# Antibody replacements against a helix-turn-helix protein

The target was a helix-turn-helix DNA binding domain protein from unclassified Caudoviricetes.

Target sequence: MTMKSEIIDAIKRSGGAPMTSDEIIEQVHQQSGISWKRSSIRKALGTLVTNGQVVNLCRDPETGVHVTSPCTYGAAS

Starting antibody Fv, each chain numbered sequentially: VH: EVQLVESGGGLVQPGGSLRLSCAASGFTSDNYLSHWVRKAPGKGLEWVARIHTGNGDTRYADSVKGRFTISADTSKNTAYLQMNSLRAEDTAVYYCSRNLEDNGYTIAYWGQGTLVTVSS VL: DIQMTQSPSSLSASVGDRVTITCRASQDGVLLVAWYQEKPGKAPKLLIYSNIKLQSGVPSRFSGSRSGTDFTLTISSLQPEDFATYYCQQGITSPYTFGQGTKVEIK

All structures and effects on binding were computed, and none was confirmed by experiment.

## Step 1: heavy-chain N103->T and Y105->L

The predicted effect of heavy-chain N103->T and Y105->L on binding was strongly negative, and no reliable pose emerged. In CDR-H3, N103 had only grazed target V67, but Y105 had lain against target L57, P61, V67 and T68 and hydrogen-bonded to the L57 and R59 backbone. Leucine lacks its ring and hydroxyl, a plausible but unisolated cause.

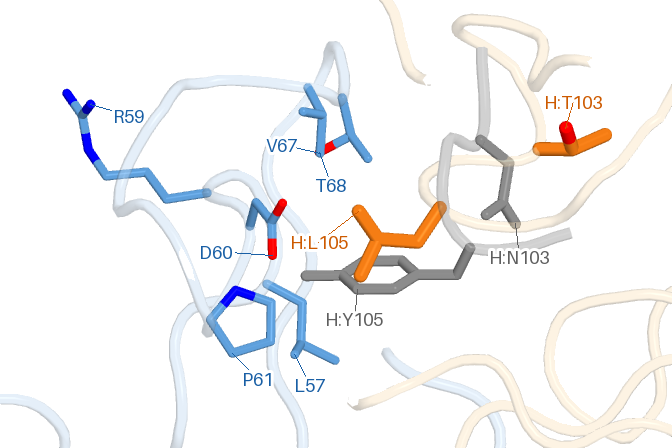
Heavy-chain N103->T and Y105->L near target L57, R59, P61 and V67, with old side chains gray, new ones orange and target residues blue. Dashes in these pictures mark polar contacts in a single prediction; a bond that most other predictions lack is treated as absent in the text.

## Step 2: heavy-chain N103->I and light-chain L32->F

Swapped into the parent, still the starting design, heavy-chain N103->I and light-chain L32->F severely impaired predicted binding. L32 of CDR-L1 had rested on target P18, where phenylalanine may have been too bulky, although the uncertain pose left this open.

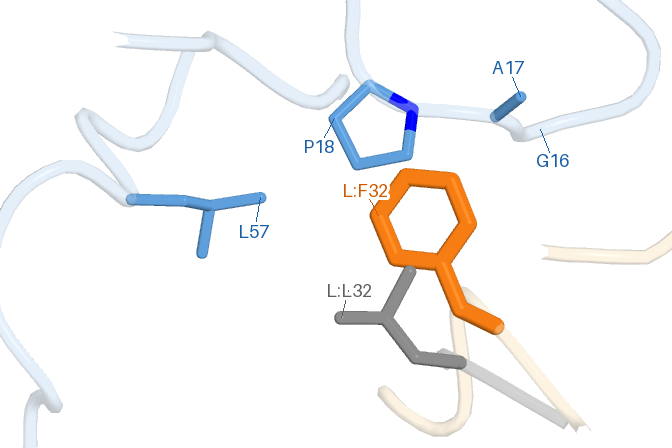
Light-chain L32->F, overlaid on the parent's pose, near target A17, P18 and L57.

## Step 3: heavy-chain L100->G and N103->L

Grafting heavy-chain L100->G and N103->L onto the parent greatly loosened its modelled grip, leaving no dependable pose. L100 had made no lasting target contact and N103 very little, so the contacts offered no explanation. CDR-H3 may have lost internal support.

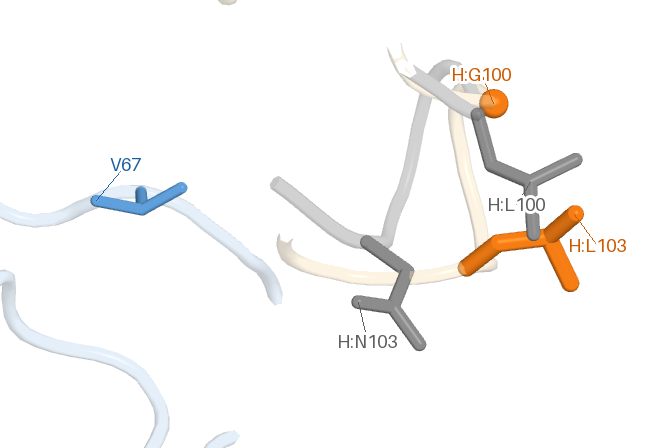
Heavy-chain L100->G and N103->L, with target V67.

## Step 4: light-chain T93->N and S94->N

With light-chain T93->N and S94->N, predicted binding moved downward. In CDR-L3, T93 had leaned on target E62 and S94 had hydrogen-bonded to it through backbone and side chain. N93 lost contact and N94 merely packed there, suggesting that asparagine, though polar, could not reproduce the bonding geometry.

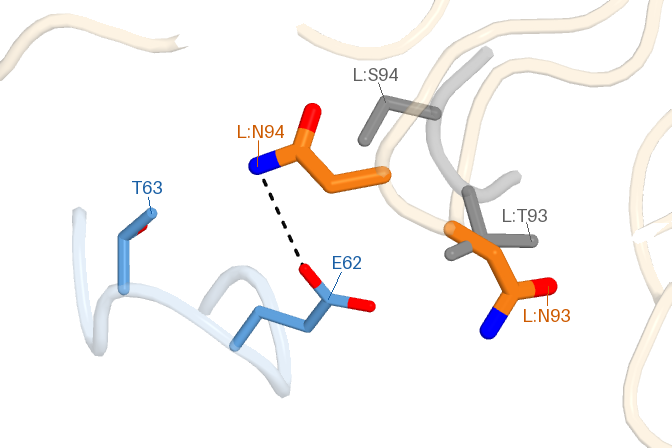
Light-chain T93->N and S94->N near target E62 and T63.

## Step 5: light-chain L31->Y, L32->S and S50->D

Carrying light-chain L31->Y, L32->S and S50->D, the binder formed a much weaker predicted interaction than the parent, with no trustworthy pose. The original residues had faced target G16, A17 and P18, with only L32 packing firmly. A serine and a charged aspartate may have suited this nonpolar loop poorly.

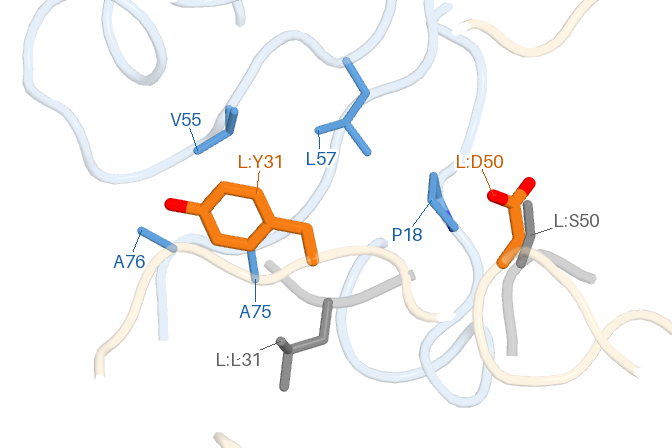
Light-chain L31->Y and S50->D near target P18, V55 and L57.

## Step 6: heavy-chain G104->P and light-chain K53->R

Heavy-chain G104->P with light-chain K53->R reduced predicted binding. G104 had formed a backbone-to-backbone hydrogen bond with target V67. Proline, which has no amide hydrogen, instead packed on V67 and T68, while heavy-chain Y105 lost both contacts. R53, like the lysine, only brushed target A17 and P18, making proline the likelier cause.

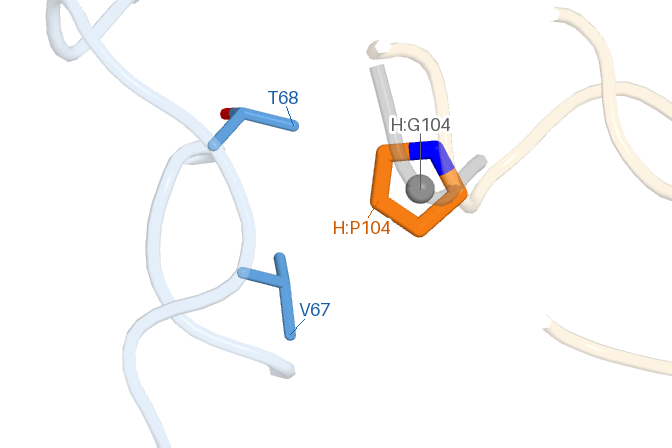
Heavy-chain G104->P beside target V67 and T68.

## Step 7: heavy-chain N103->P

The effect of heavy-chain N103->P on modelled binding was negative. Both residues hardly reached the target, but neighbouring G104 lost its bond to target V67, and Y105 its packing on target P61. Position 103 therefore seemed to matter through loop shape, consistent with the earlier losses involving it.

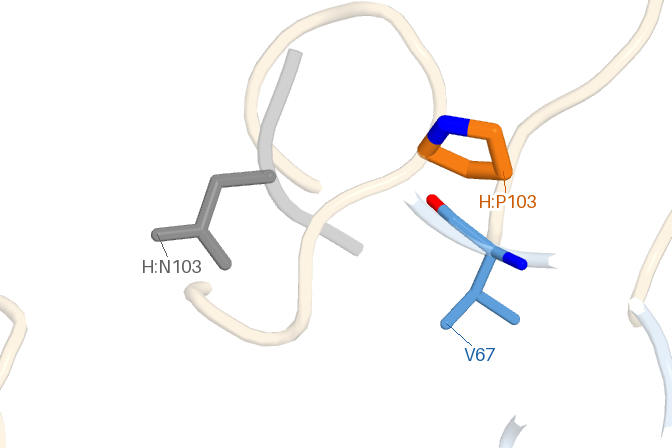
Heavy-chain N103->P near target V67, with the parent overlaid on the new pose.

## Step 8: light-chain V30->L

Introduced into the parent, light-chain V30->L boosted predicted binding. This CDR-L1 residue kept its packing on target V55 and L57 and now also reached G74. The longer side chain probably covered this hydrophobic patch more fully. The variant became the parent.

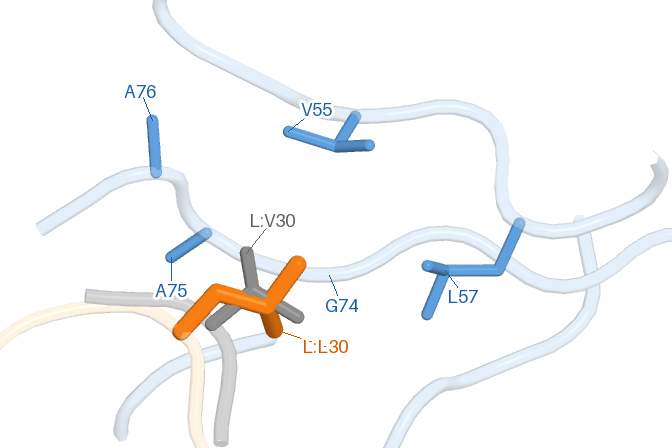
Light-chain V30->L against target V55, L57 and G74.

## Step 9: light-chain N51->G

Grafting light-chain N51->G onto the parent loosened its predicted grip. N51 of CDR-L2 had hydrogen-bonded to the target G15 backbone, whereas glycine made no stable contact. The pose shifted, and heavy-chain R50 lost its salt bridge to target E62 and heavy-chain G104 its bond to V67. The asparagine apparently helped position the whole antibody.

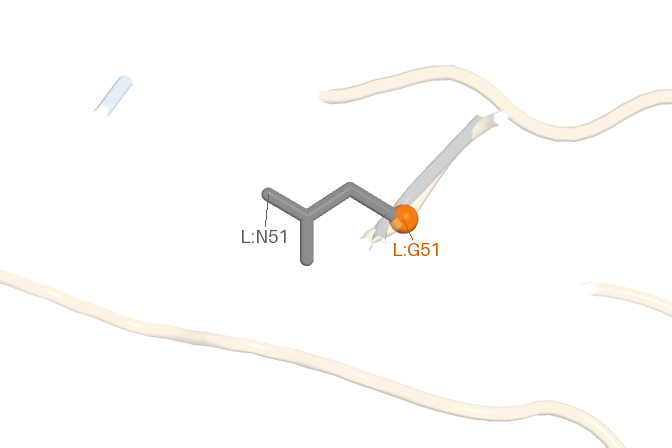
Light-chain N51->G, with the parent overlaid on the new pose and no target residue close enough to draw.

## Step 10: heavy-chain N31->L and light-chain N51->D

For heavy-chain N31->L and light-chain N51->D, the predicted change in binding was downward. L31 gained packing on target V67, but D51 only skimmed target G16, and the heavy-chain R50 bridge to E62 again disappeared. Aspartate, like glycine, lacks a side-chain hydrogen-bond donor, which may explain the lost bond to target G15.

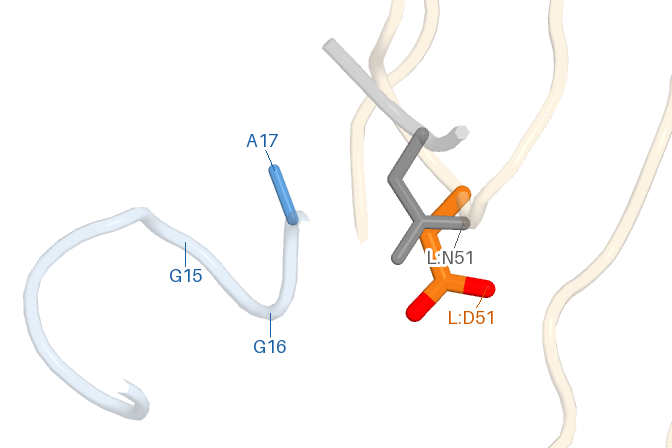
Light-chain N51->D beside target G15, G16 and A17.

## Step 11: light-chain K53->R, T93->L and S94->T

Carrying light-chain K53->R, T93->L and S94->T, the binder was predicted to interact more strongly than the parent. R53 kept the bond that lysine now made to the target P18 backbone and added a salt bridge to E23. L93 packed on target E62, which T93 had by then only grazed. T94 preserved serine's hydrogen bonds to E62 and added packing, although light-chain Y96 lost its bond there. No single replacement could be credited, and all three were carried forward.

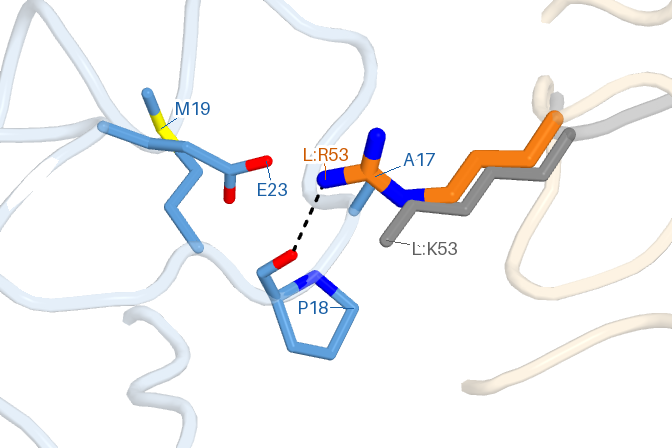
Light-chain K53->R near target P18 and E23.

## Step 12: heavy-chain L33->I and light-chain I92->Y

Relative to the parent, heavy-chain L33->I with light-chain I92->Y improved computed binding. Position 33 remained marginal to target V67, but Y92 packed on target L57 and P61, which isoleucine had scarcely reached, and light-chain L93 gained contact with P61. This nonpolar coverage probably outweighed heavy-chain R50's lost salt bridge to target D60. Both replacements entered the parent.

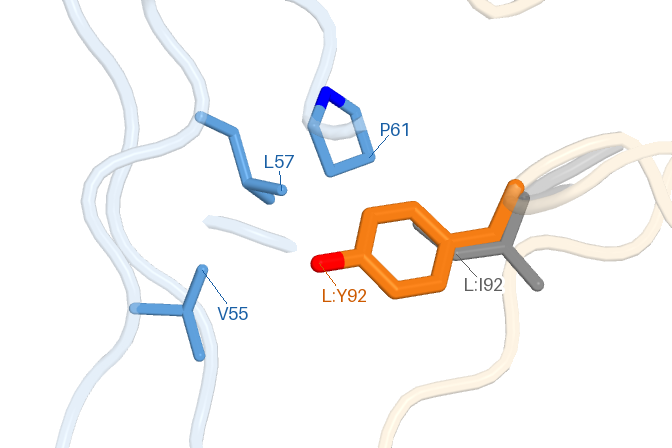
Light-chain I92->Y near target V55, L57 and P61.

## Step 13: heavy-chain Y105->W

Heavy-chain Y105->W had a negative effect on predicted binding. Tryptophan kept the bond to the target L57 backbone and added packing on D60, but lost the R59 bond and T68 contact. Tyrosine's shape and hydroxyl seemed to matter more than ring size, and restoration of the bridge from heavy-chain R50 to D60 did not compensate.

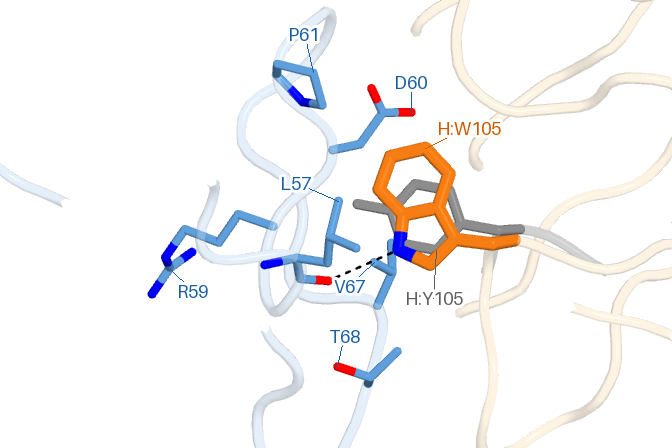
Heavy-chain Y105->W among target L57, R59, D60, P61, V67 and T68.

## Step 14: heavy-chain D102->P, light-chain L30->V and T94->S

Swapped into the parent, heavy-chain D102->P with light-chain L30->V and T94->S sharply impaired modelled binding. Position 102 lost its faint contact with target V67, T68 and S69, V30 left the V55 patch, and S94 barely met E62. Because V30 and S94 had engaged the target in the starting design, proline may have distorted CDR-H3 and unsettled the interface.

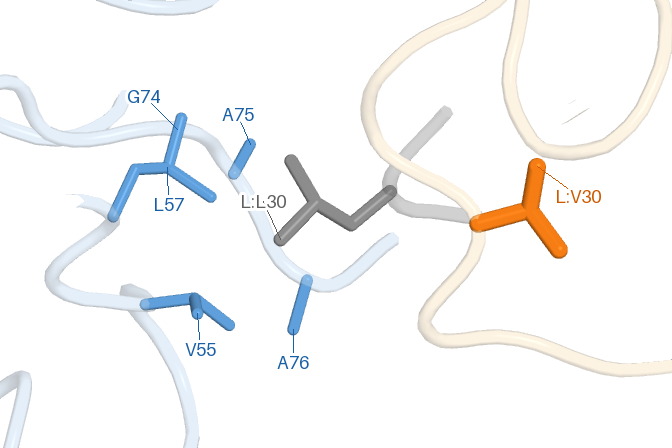
Light-chain L30->V near target V55, L57 and G74.

## Step 15: heavy-chain G104->L

Adding heavy-chain G104->L to the parent loosened its computed grip. Leucine packed on target V67 in place of the backbone bond, and heavy-chain Y105 lost V67 and T68, as in step 6. Since leucine retains an amide hydrogen, the shared problem was probably a side chain where close approach required glycine.

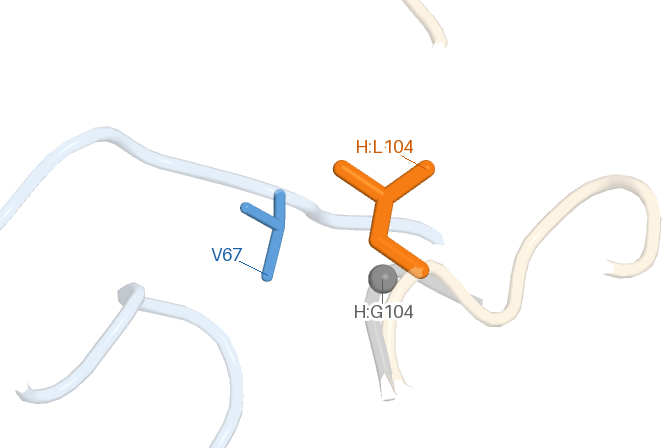
Heavy-chain G104->L beside target V67.

## Step 16: heavy-chain G104->P, Y105->F and light-chain Y92->S

With heavy-chain G104->P and Y105->F and light-chain Y92->S, predicted binding fell steeply. P104 forfeited the bond to target V67. F105, lacking a hydroxyl, lost the bonds to target L57 and R59 and packed only on L57 and P61, which the small S92 no longer covered. These losses probably compounded one another.

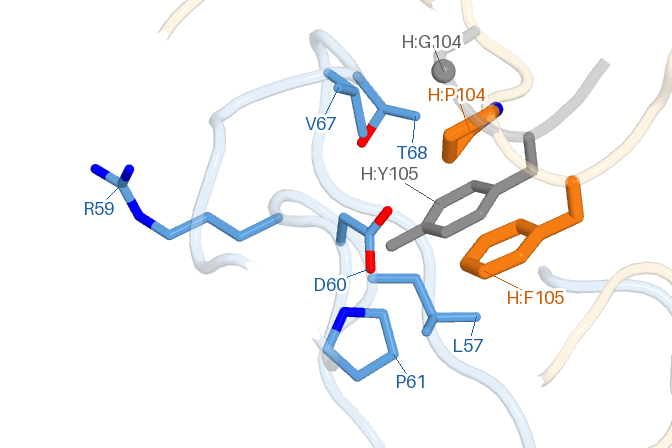
Heavy-chain G104->P and Y105->F near target L57, R59, P61 and V67.

## Step 17: light-chain G29->Y

Carrying light-chain G29->Y, the binder formed a weaker predicted interaction than the parent. Glycine had brushed target A76 and S77, tyrosine brushed only A76, and light-chain I52 lost its packing on target S14. The ring gained no useful contact and may have strained CDR-L1.

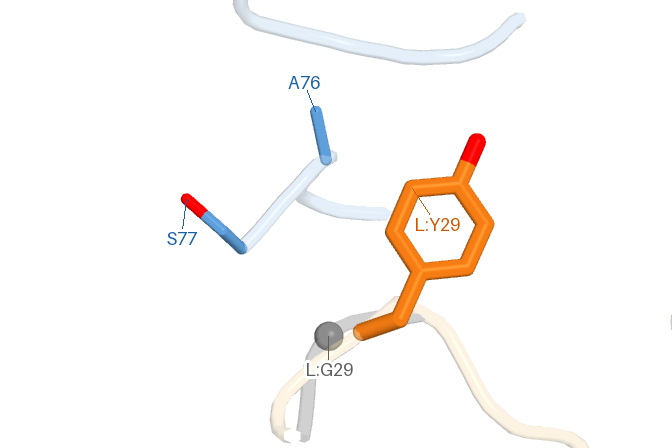
Light-chain G29->Y near target A76 and S77.

## The final design and the target's preferences

The best design came from step 12 and combined heavy-chain L33->I with light-chain V30->L, K53->R, I92->Y, T93->L and S94->T. It was predicted to bind far better than the starting design, with a confidently modelled interface.

Final sequence: VH: EVQLVESGGGLVQPGGSLRLSCAASGFTSDNYISHWVRKAPGKGLEWVARIHTGNGDTRYADSVKGRFTISADTSKNTAYLQMNSLRAEDTAVYYCSRNLEDNGYTIAYWGQGTLVTVSS VL: DIQMTQSPSSLSASVGDRVTITCRASQDGLLLVAWYQEKPGKAPKLLIYSNIRLQSGVPSRFSGSRSGTDFTLTISSLQPEDFATYYCQQGYLTPYTFGQGTKVEIK

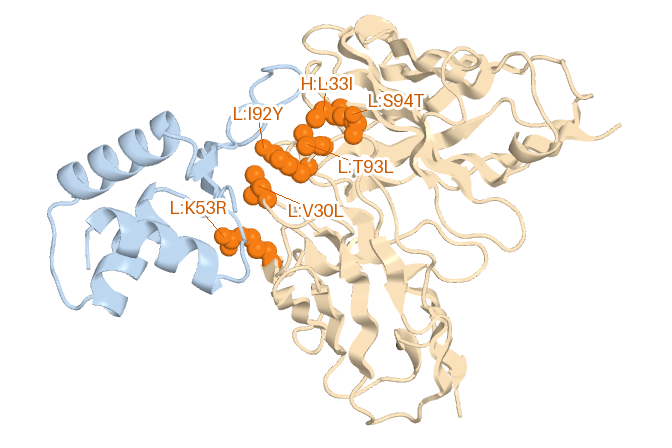
The final complex, with the target pale blue, the binder pale orange and side chains differing from the start as orange spheres.

The predictions favored hydrophobic coverage of target V55, L57, P61 and G74, supplied by light-chain L30, Y92 and L93. Beside these, heavy-chain G104 and Y105 bonded to the target backbone, apparently requiring no side chain at the first position and a ring with a hydroxyl at the second. Target E62 was best met by positive charges at heavy-chain R50 and R59 and a small hydroxyl side chain at light-chain 94. Along target G15 to E23, the favored light-chain residues were a hydrogen-bond donor at N51, aliphatic side chains at L32 and I52, and a long basic one at R53.

The predictions disfavored prolines at heavy-chain 102 to 104, bulk at heavy-chain 104 or light-chain 29, and loss of heavy-chain Y105 or light-chain N51. Every variant altering heavy-chain N103 also fared worse, so even residues with little target contact appeared worth preserving when they shaped a binding loop.